# A nanobody against an Aeromicrobium protein, one side chain at a time

Our target is an endonuclease/exonuclease/phosphatase domain-containing protein from Aeromicrobium. The site we are looking at combines a helical surface with neighboring loops and a small piece of strand.

Here is the target's sequence: MSAIFRLGFKNVLGSNWTRTHHRWPGRAEMLEREMHAPGGMQASVYFLVEVNRRAERRSLAHILPRWEVARSRHGHNDGYSDPAVHRLLETHEHPLGTFTRQQRHVLIARYEHVATGLEWVAATTHLSSSVHTTPEKAEASRQLQATRLVELCAEHAVDVVAADINNIAVRADTPRGILEAAGYTDWRAATDVQDVDVDVHHRIGEPLKRNGRHLDAIYLGPRVTAIDGRVQMTEPDSSDHLGLVCTVAISPR

And here is our starting binder, a nanobody of 120 residues: QLQLVESGGGLVQAGGSMRLSCAASGTKLGNMMGWHRQAPGKQRELVARIIFNIILYDDSVKGRFTISRDNTKNTVYLQMNSLKVEDTAVYYCAAATLIDEEELIYETYWGQGTQVTVSS

Predicted complex (target, then binder):
């Protein structure tokens, strides 16, 4: 019996921008609508990155009351799960290494799907950007981090990777290529993704572009079937990243 | 301090083969090393890299080039087969050393480069 449920991924752009016109309290209200309103994400588990401060976590506790939290200690990556659908069993966090002195971590969470008793594992991370470094150091950091990620994914038998991988190109030497070589399938190849041509990263307050540029990704292991997916466009100003939503079926091992 | 010296470059006809060597001294090669190349008027690009137990190749060389290492000689190699005119470049060896073990911070060291010229 396969476990069937909807998951969401989003870089929430924590309160790093103290000078922007779209500050966290207002963006938190947008995120609440994005998650709960009709046509919203309405997932049973969310993997969130850039959860930078306690204020973001307090808002999320209000938005997702009584949800279980797989919480990073060092990274800014959290998993929020509905205990009626998933029981959080274990949380692990590992550093991935860096050339830029800005460390990145992966959060790995093991769940039991309540209705079926099936255990499943997710990894979420935020790989190094090119901001404040050379392109060479950023690329080397992402290659190191993706390599460590797939090693840890193998060690923990990860079924779903939901991440801001800061990488668009699919080559053998990119994070996307490394994940594919490790046996993970891009969600966009696994199912028809609604609004897949929308750029996931954008400038808050500006019109969305449709060049198909995705810095964020969902990668699916071999026992995972993607049923449907979409780029969530209902509250585009909640972050400079749009949410990704995927319905999955996870088969028994 | 880690020092890297490339050798093995030169002139070769298209379709030929060549093996580049990169001898490391000062310290042992760690878990990350590789080859880059820079063609005239272009930016330096990755050719092949060993990261721990994973080997990465740029798509343009996959299936034609093989990276390997010999820990006893503290050396990394690039075997280049089925060479094309487009492979003409200066080839640089690179290796990363862990400079902070607790925070997993790495730094890259570069060789001086060796010219590879593929003639038609």
């Amino acid at each position: 019996m396969s476990a069937i449920f909807r998951l969401g991924f989003k870089n929430v752009l924590g309160s790093n921008w103290t000078r922007t016109h779209h500050r966290w309290p207002g963006r938190a209200e947008m995120l609440e609508r994005e998650m709960h309103a009709p046509g919203g994400m309405q997932a049973s588990v969310y993997f969130l990155v850039e959860v930078n401060r306690r204020a973001e976590r307090r808002s999320l506790a209000h938005i997702l009351p009584r949800w279980e939290v797989a919480r990073s200690r060092h990274g800014h990556n959290d998993g929020y799960s509905d205990p009626a659908v998933h029981r959080l069993l274990e949380t692990h966090e590992h550093p991935l290494g860096t050339f830029t002195r800005q460390q990145r971590h992966v959060l790995i969470a093991r769940y039991e799907h309540v209705a079926t008793g099936l255990e499943w594992v997710a990894a979420t991370t935020h790989l190094s950007s090119s901001v404040h470094t050379t392109p060479e150091k950023a690329e080397a950091s992402r290659q190191l981090q993706a390599t460590r990620l797939v090693e840890l994914c193998a060690e923990h038998a990860v079924d779903v990777v939901a991440a801001d991988i800061n990488n668009i190109a699919v080559r053998a030497d990119t994070p996307r290529g490394i994940l594919e070589a490790a046996g993970y399938t891009d969600w966009r190849a696994a199912t028809d993704v609604q609004d897949v041509d929308v750029d996931v990263h954008h400038r808050i307050g500006e019109p969305l572009k449709r060049n198909g540029r995705h810095l964020d990704a969902i990668y699916l292991g071999p026992r995972v079937t993607a049923i449907d997916g979409r780029v969530q466009m209902t509250e585009p100003d909640s972050s400079d990243h749009l949410g990704l939503v995927c319905t999955v079926a996870i088969s028994p091992r | 301090q880690l020092q890297l010296v490339e050798s093995g470059g030169g002139l070769v006809q298209a379709g030929g083969s060549m093996r580049l060597s990169c001898a490391a001294s000062g310290t042992k090669l760690g878990n990350m090393m590789g080859w880059h190349r820079q063609a005239p008027g272009k930016q330096r690009e990755l050719v092949a890299r060993i990261i721990f137990n994973i080997i990465l190749y740029d798509d343009s060389v996959k299936g034609r080039f093989t990276i390997s290492r010999d820990n006893t000689k503290n050396t990394v190699y690039l075997q280049m087969n089925s060479l094309k005119v487009e492979d003409t470049a200066v080839y640089y060896c690179a290796a990363a050393t862990l400079i902070d073990e607790e925070e997993l911070i790495y730094e890259t060291y570069w060789g001086q480069g060796t010219q590879v010229t593929v003639s038609s």

In the starting model, the binder's CDR2 lies against the target helix bearing Gln143, Leu144 and Thr147, and reaches the target loop around Asp173. Its CDR3 runs along another target loop, at Thr98 and Phe99. Every structure and outcome you will meet is a computed prediction, and none has been measured.

We compare each mutant with the best design so far, which we call the working design. All edits are on the binder.

## 1. Ala96Thr

We begin in CDR3 with Ala96Thr, which scores below the starting design. The alanine rests against target Phe99. With threonine, the binder cannot be placed reliably, so we have no new contacts to read. Perhaps a branched, polar side chain fits poorly so near the ring. We keep alanine.

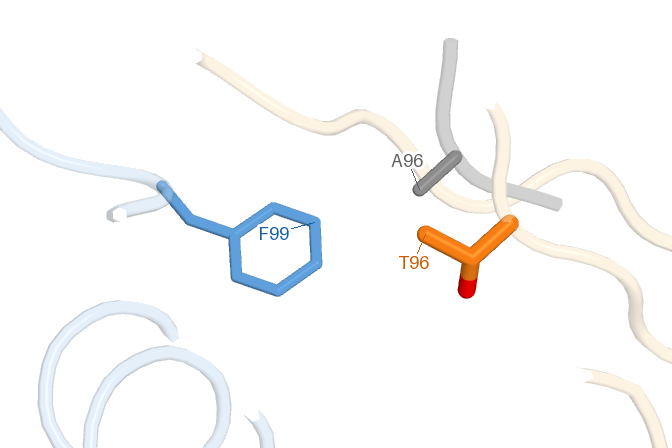
Ala96Thr beside target Phe99, with the old side chain in gray, the new one in orange and the target in blue. Throughout, dashed lines are the polar contacts of just the one model drawn; the text follows the consensus of the predictions, so the two can differ.

## 2. Ile54Phe

Ile54Phe, in CDR2, is computed to be favorable. Isoleucine touches target Thr147, while phenylalanine reaches Val150 as well, so the ring probably covers more nonpolar surface along the helix. Elsewhere, binder Arg44 gains a salt bridge to target Glu136, and binder Arg49 meets target Ala140. This mutant becomes the working design.

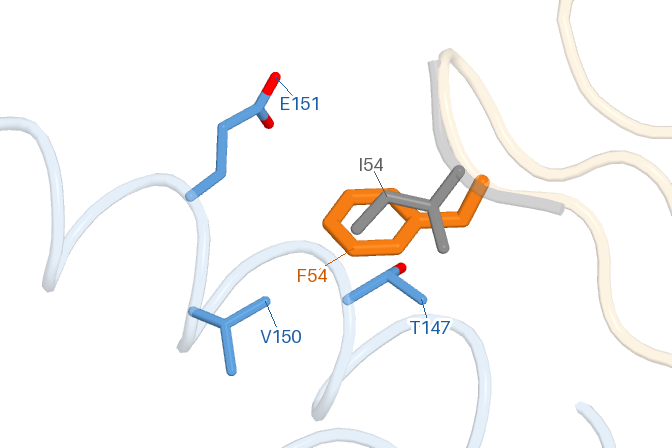
Ile54Phe with target Thr147, Val150 and Glu151.

## 3. Ile105Leu

Back in CDR3, Ile105Leu scores above the working design. Isoleucine only grazes target Thr98 and Thr100, whereas leucine settles against Thr98, Phe99 and Arg101. These side chains are isomers, so think about shape: moving the branch away from the backbone may ease the fit to the loop. Binder Leu104 also picks up target Gly97, and binder Leu56 picks up target Thr147. We carry the edit forward.

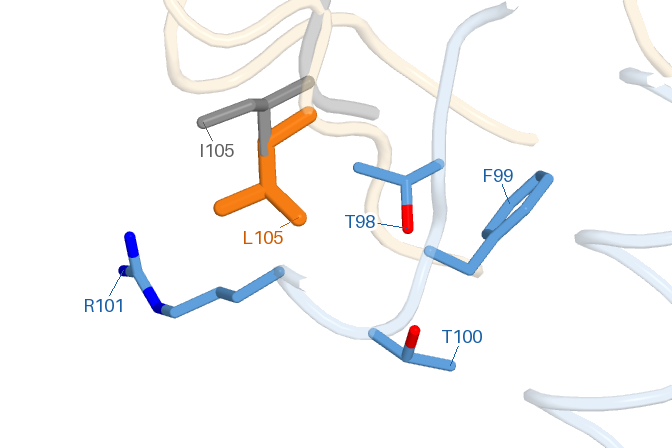
Ile105Leu with the target loop from Thr98 to Arg101.

## 4. Met32Ile

In CDR1, Met32Ile is computed to be strongly favorable. Methionine contacts target Phe99 and Leu144, while isoleucine keeps only Phe99, and binder Leu56 lets go of target Thr147. The contacts, then, do not explain the gain. One possibility is that a compact, less flexible side chain costs less to hold in place. Ile32 joins the working design.

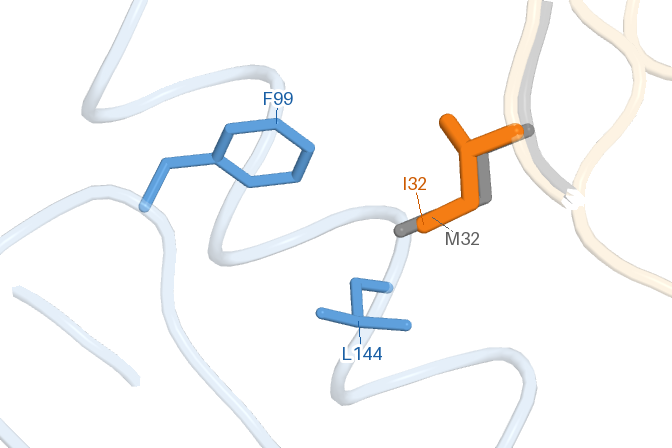
Met32Ile with target Phe99 and Leu144.

## 5. Leu105Phe

Leu105Phe scores about level with the working design. At this stage, the CDR3 leucine lies against target Thr98, Phe99 and Thr100. Phenylalanine keeps those partners and adds Arg101. Apparently there is room for a ring here, but little to gain from it, so leucine stays.

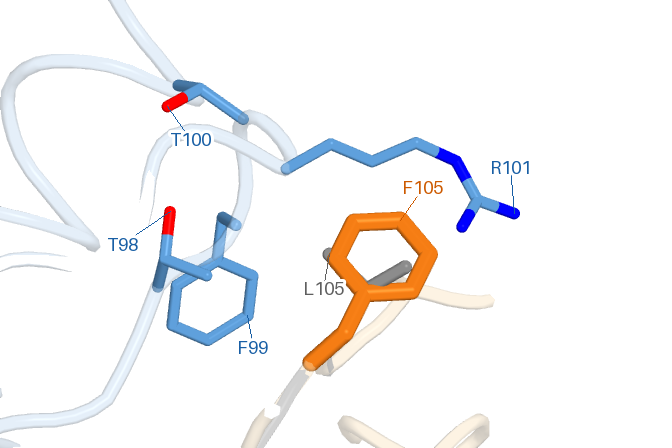
Leu105Phe with target Thr98, Phe99, Thr100 and Arg101.

## 6. Ile32Trp

With Ile32Trp, the mutant scores far below the working design. Tryptophan retains the CDR1 contact with target Phe99 and extends to Ala140. But consider CDR2: binder Arg49 loses target Ala140, and binder Leu56 loses target Gln143 and Asp173, although binder Phe52 finds target Arg148. The bulky ring seems to push its neighbors out of position. We stay with isoleucine.

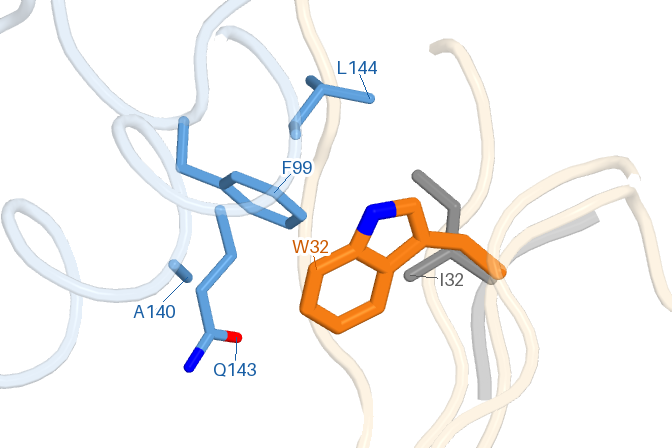
Ile32Trp with target Phe99, Ala140, Gln143 and Leu144.

## 7. Tyr106Leu

Tyr106Leu, in CDR3, is computed to be strongly unfavorable. Tyrosine makes a backbone-to-backbone hydrogen bond with target Thr98 and touches both Phe99 and Leu144. Leucine preserves the bond and the Phe99 contact but no longer reaches Leu144. Binder Ile32 also loses target Phe99, and binder Leu105 loses target Thr100. The longer aromatic side chain probably bridges the target's loop and helix, and we keep it.

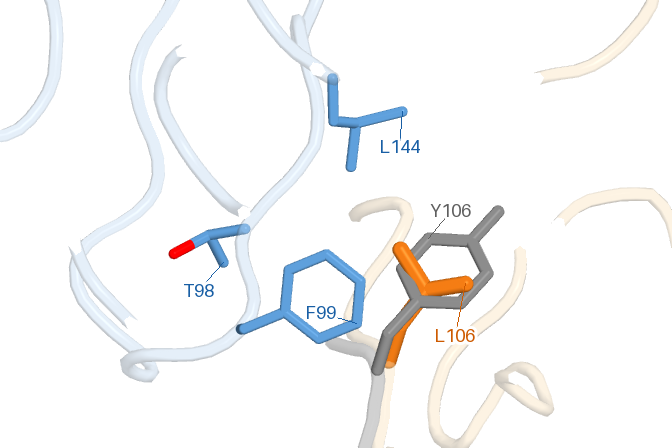
Tyr106Leu with target Thr98, Phe99 and Leu144.

## 8. Ile51Gln

The CDR2 edit Ile51Gln scores far below the working design. Isoleucine nestles against target Gln143 and Leu144, while the mutant gives no trustworthy arrangement of the complex. We can only infer that a polar amide, which is costly to take out of water, suits this spot poorly. Ile51 remains.

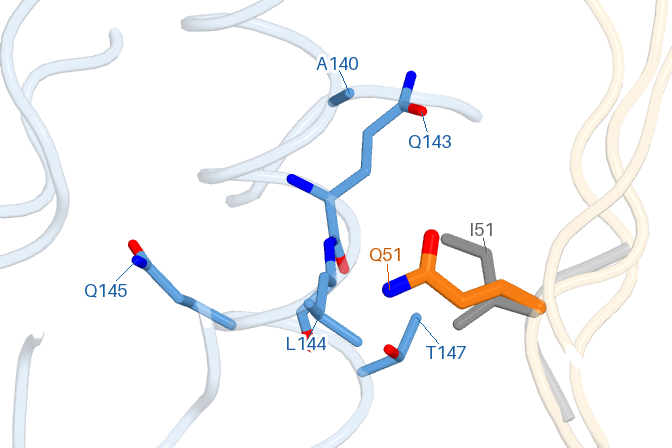
Ile51Gln, laid onto the working design's pose, with target Ala140, Gln143, Leu144, Gln145 and Thr147.

## 9. Tyr57Arg

Further along CDR2, Tyr57Arg is computed to be unfavorable. Both side chains merely brush target Ala172 and Asp173, and binder Leu56 even regains target Thr147, so the contacts leave the result unexplained. Notice that putting an arginine in the neighborhood of an aspartate produces no salt bridge here. We retain tyrosine.

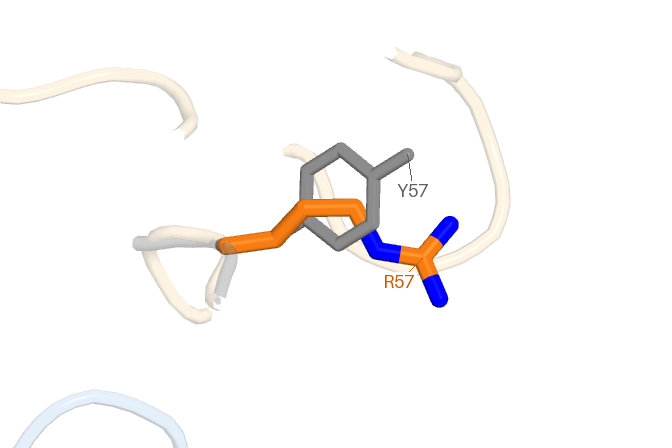
Tyr57Arg, with no target residue close enough to be drawn.

## 10. Phe54Ile

Phe54Ile restores the starting residue in CDR2 and scores far below the working design. Phenylalanine by now spans target Thr147, Val150 and Glu151. Isoleucine holds only Thr147, and binder Arg49 loses target Ala140. We have now seen this exchange in both directions, in different backgrounds, and each suggests that the ring's reach along the helix matters. Phe54 stays.

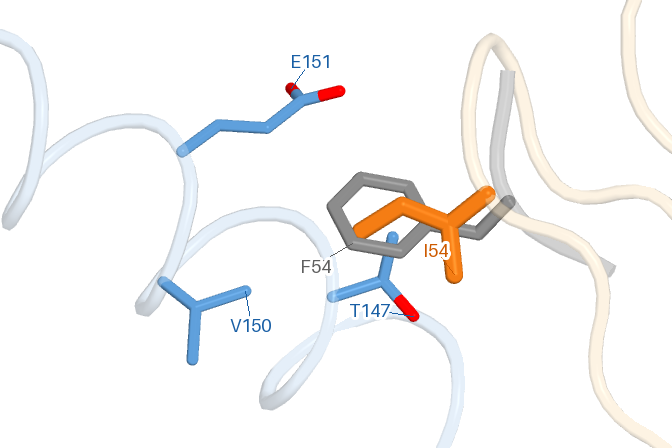
Phe54Ile with target Thr147, Val150 and Glu151.

## 11. Leu56Trp

Leu56Trp is computed to be highly unfavorable. This CDR2 leucine sits among target Gln143, Asp173 and Ile178. Tryptophan keeps only Ile178 of these, and leans on Thr147, forming a hydrogen bond with it. Binder Arg49 loses target Ala140, and binder Asp59 loses target Arg171.

Some changes look helpful: binder Ile32 reaches target Leu144, and binder Asp58 is no longer near the like charge of target Asp173. Yet neither these nor the hydrogen bond make up for what is probably an oversized ring shifting the interface. We keep leucine.

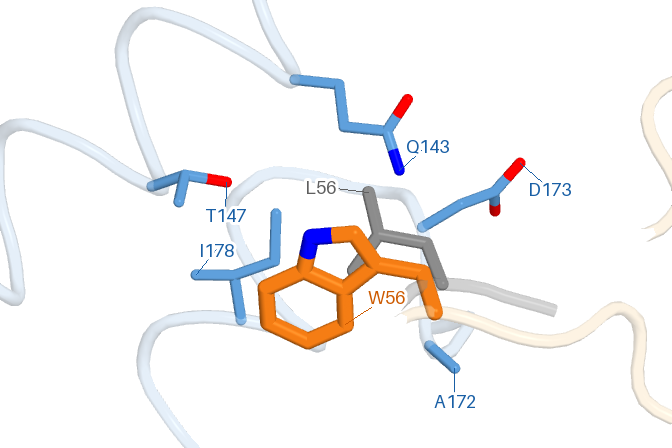
Leu56Trp with target Gln143, Thr147, Ala172, Asp173 and Ile178.

## 12. Arg49Thr

Arg49Thr, also in CDR2, scores below the working design. Arginine lies against target Ala140 and donates a hydrogen bond to Gln143. Threonine makes no lasting contact with the target, though binder Ile32 gains target Leu144. Threonine can form hydrogen bonds too, but is presumably too short to do so here. The edit is set aside.

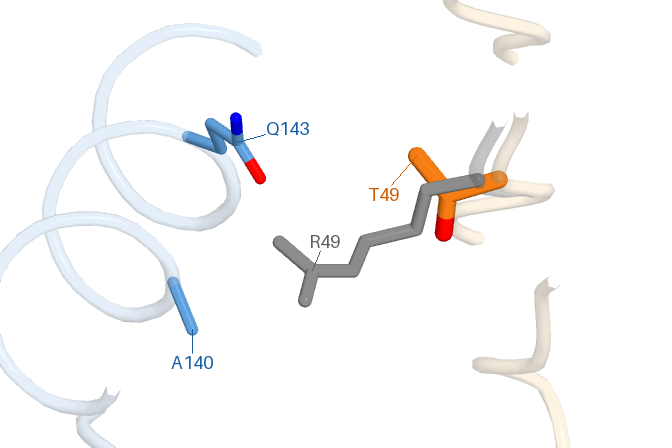
Arg49Thr with target Ala140 and Gln143.

## 13. Leu56Lys

The Leu56Lys mutant scores far below the working design. Its placement on the target is too uncertain to say what replaces leucine's contacts with target Gln143, Asp173 and Ile178. You might expect lysine to pair with that aspartate, but taken with the tryptophan result, this suggests that the position prefers a medium-sized nonpolar side chain. Leucine is retained.

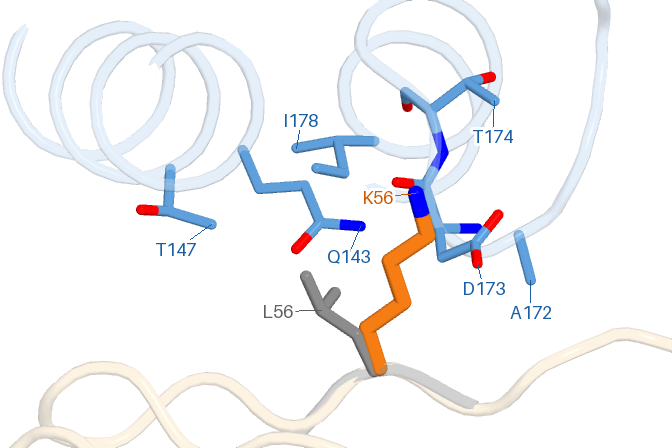
Leu56Lys, laid onto the working design's pose, with target residues including Gln143, Asp173 and Ile178.

## 14. Arg49Leu

Arg49Leu is computed to be strongly unfavorable. Leucine gives up arginine's contact with target Ala140 and only skims Gln143, with no hydrogen bond. Binder Ile51 and Leu56 also lose target Gln143, and binder Ile32 loses target Phe99, while binder Phe52 gains target Leu144 and Arg148. This wider rearrangement may be why leucine costs more than threonine. We keep arginine.

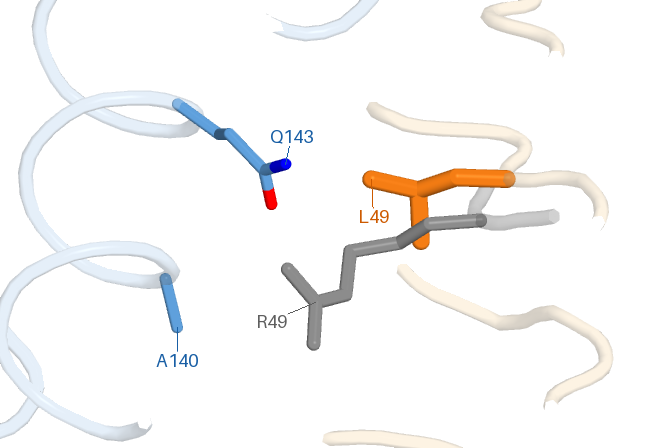
Arg49Leu with target Ala140 and Gln143.

## What this target wants from a binder

The best design in the series carries Met32Ile, Ile54Phe and Ile105Leu. It scores far above the start, and its interface is predicted with confidence.

Here is its sequence: QLQLVESGGGLVQAGGSMRLSCAASGTKLGNIMGWHRQAPGKQRELVARIIFNFILYDDSVKGRFTISRDNTKNTVYLQMNSLKVEDTAVYYCAAATLIDEEELLYETYWGQGTQVTVSS

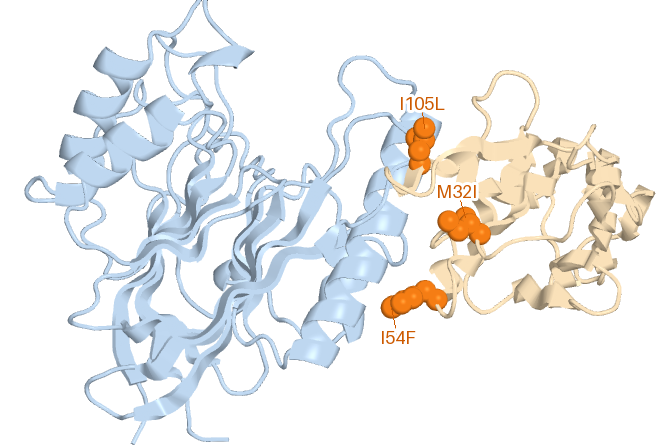
The whole final complex, with the target in pale blue, the binder in pale orange and the side chains that differ from the start as orange spheres.

So what do the predictions favor? Around target Phe99, they favor closely fitted nonpolar side chains on the binder: a small alanine at 96, a compact isoleucine at 32, and leucine or phenylalanine at 105. Binder Tyr106 supplies an aromatic ring that also reaches target Leu144, and the backbones of binder Leu104 and Tyr106 hydrogen-bond to target Thr98.

Along the target helix, they favor a long hydrogen-bond donor, arginine, at binder position 49, a nonpolar isoleucine at 51 and an aromatic phenylalanine at 54. At 56, a medium-sized leucine fits between that helix and target Asp173 and Ile178.

They argue against tryptophan at binder positions 32 and 56, against the polar or charged replacements tried at 51, 56, 57 and 96, and against shorter side chains at 49, 54 and 106. In these models, a new contact is worth little when the neighboring side chains lose their own.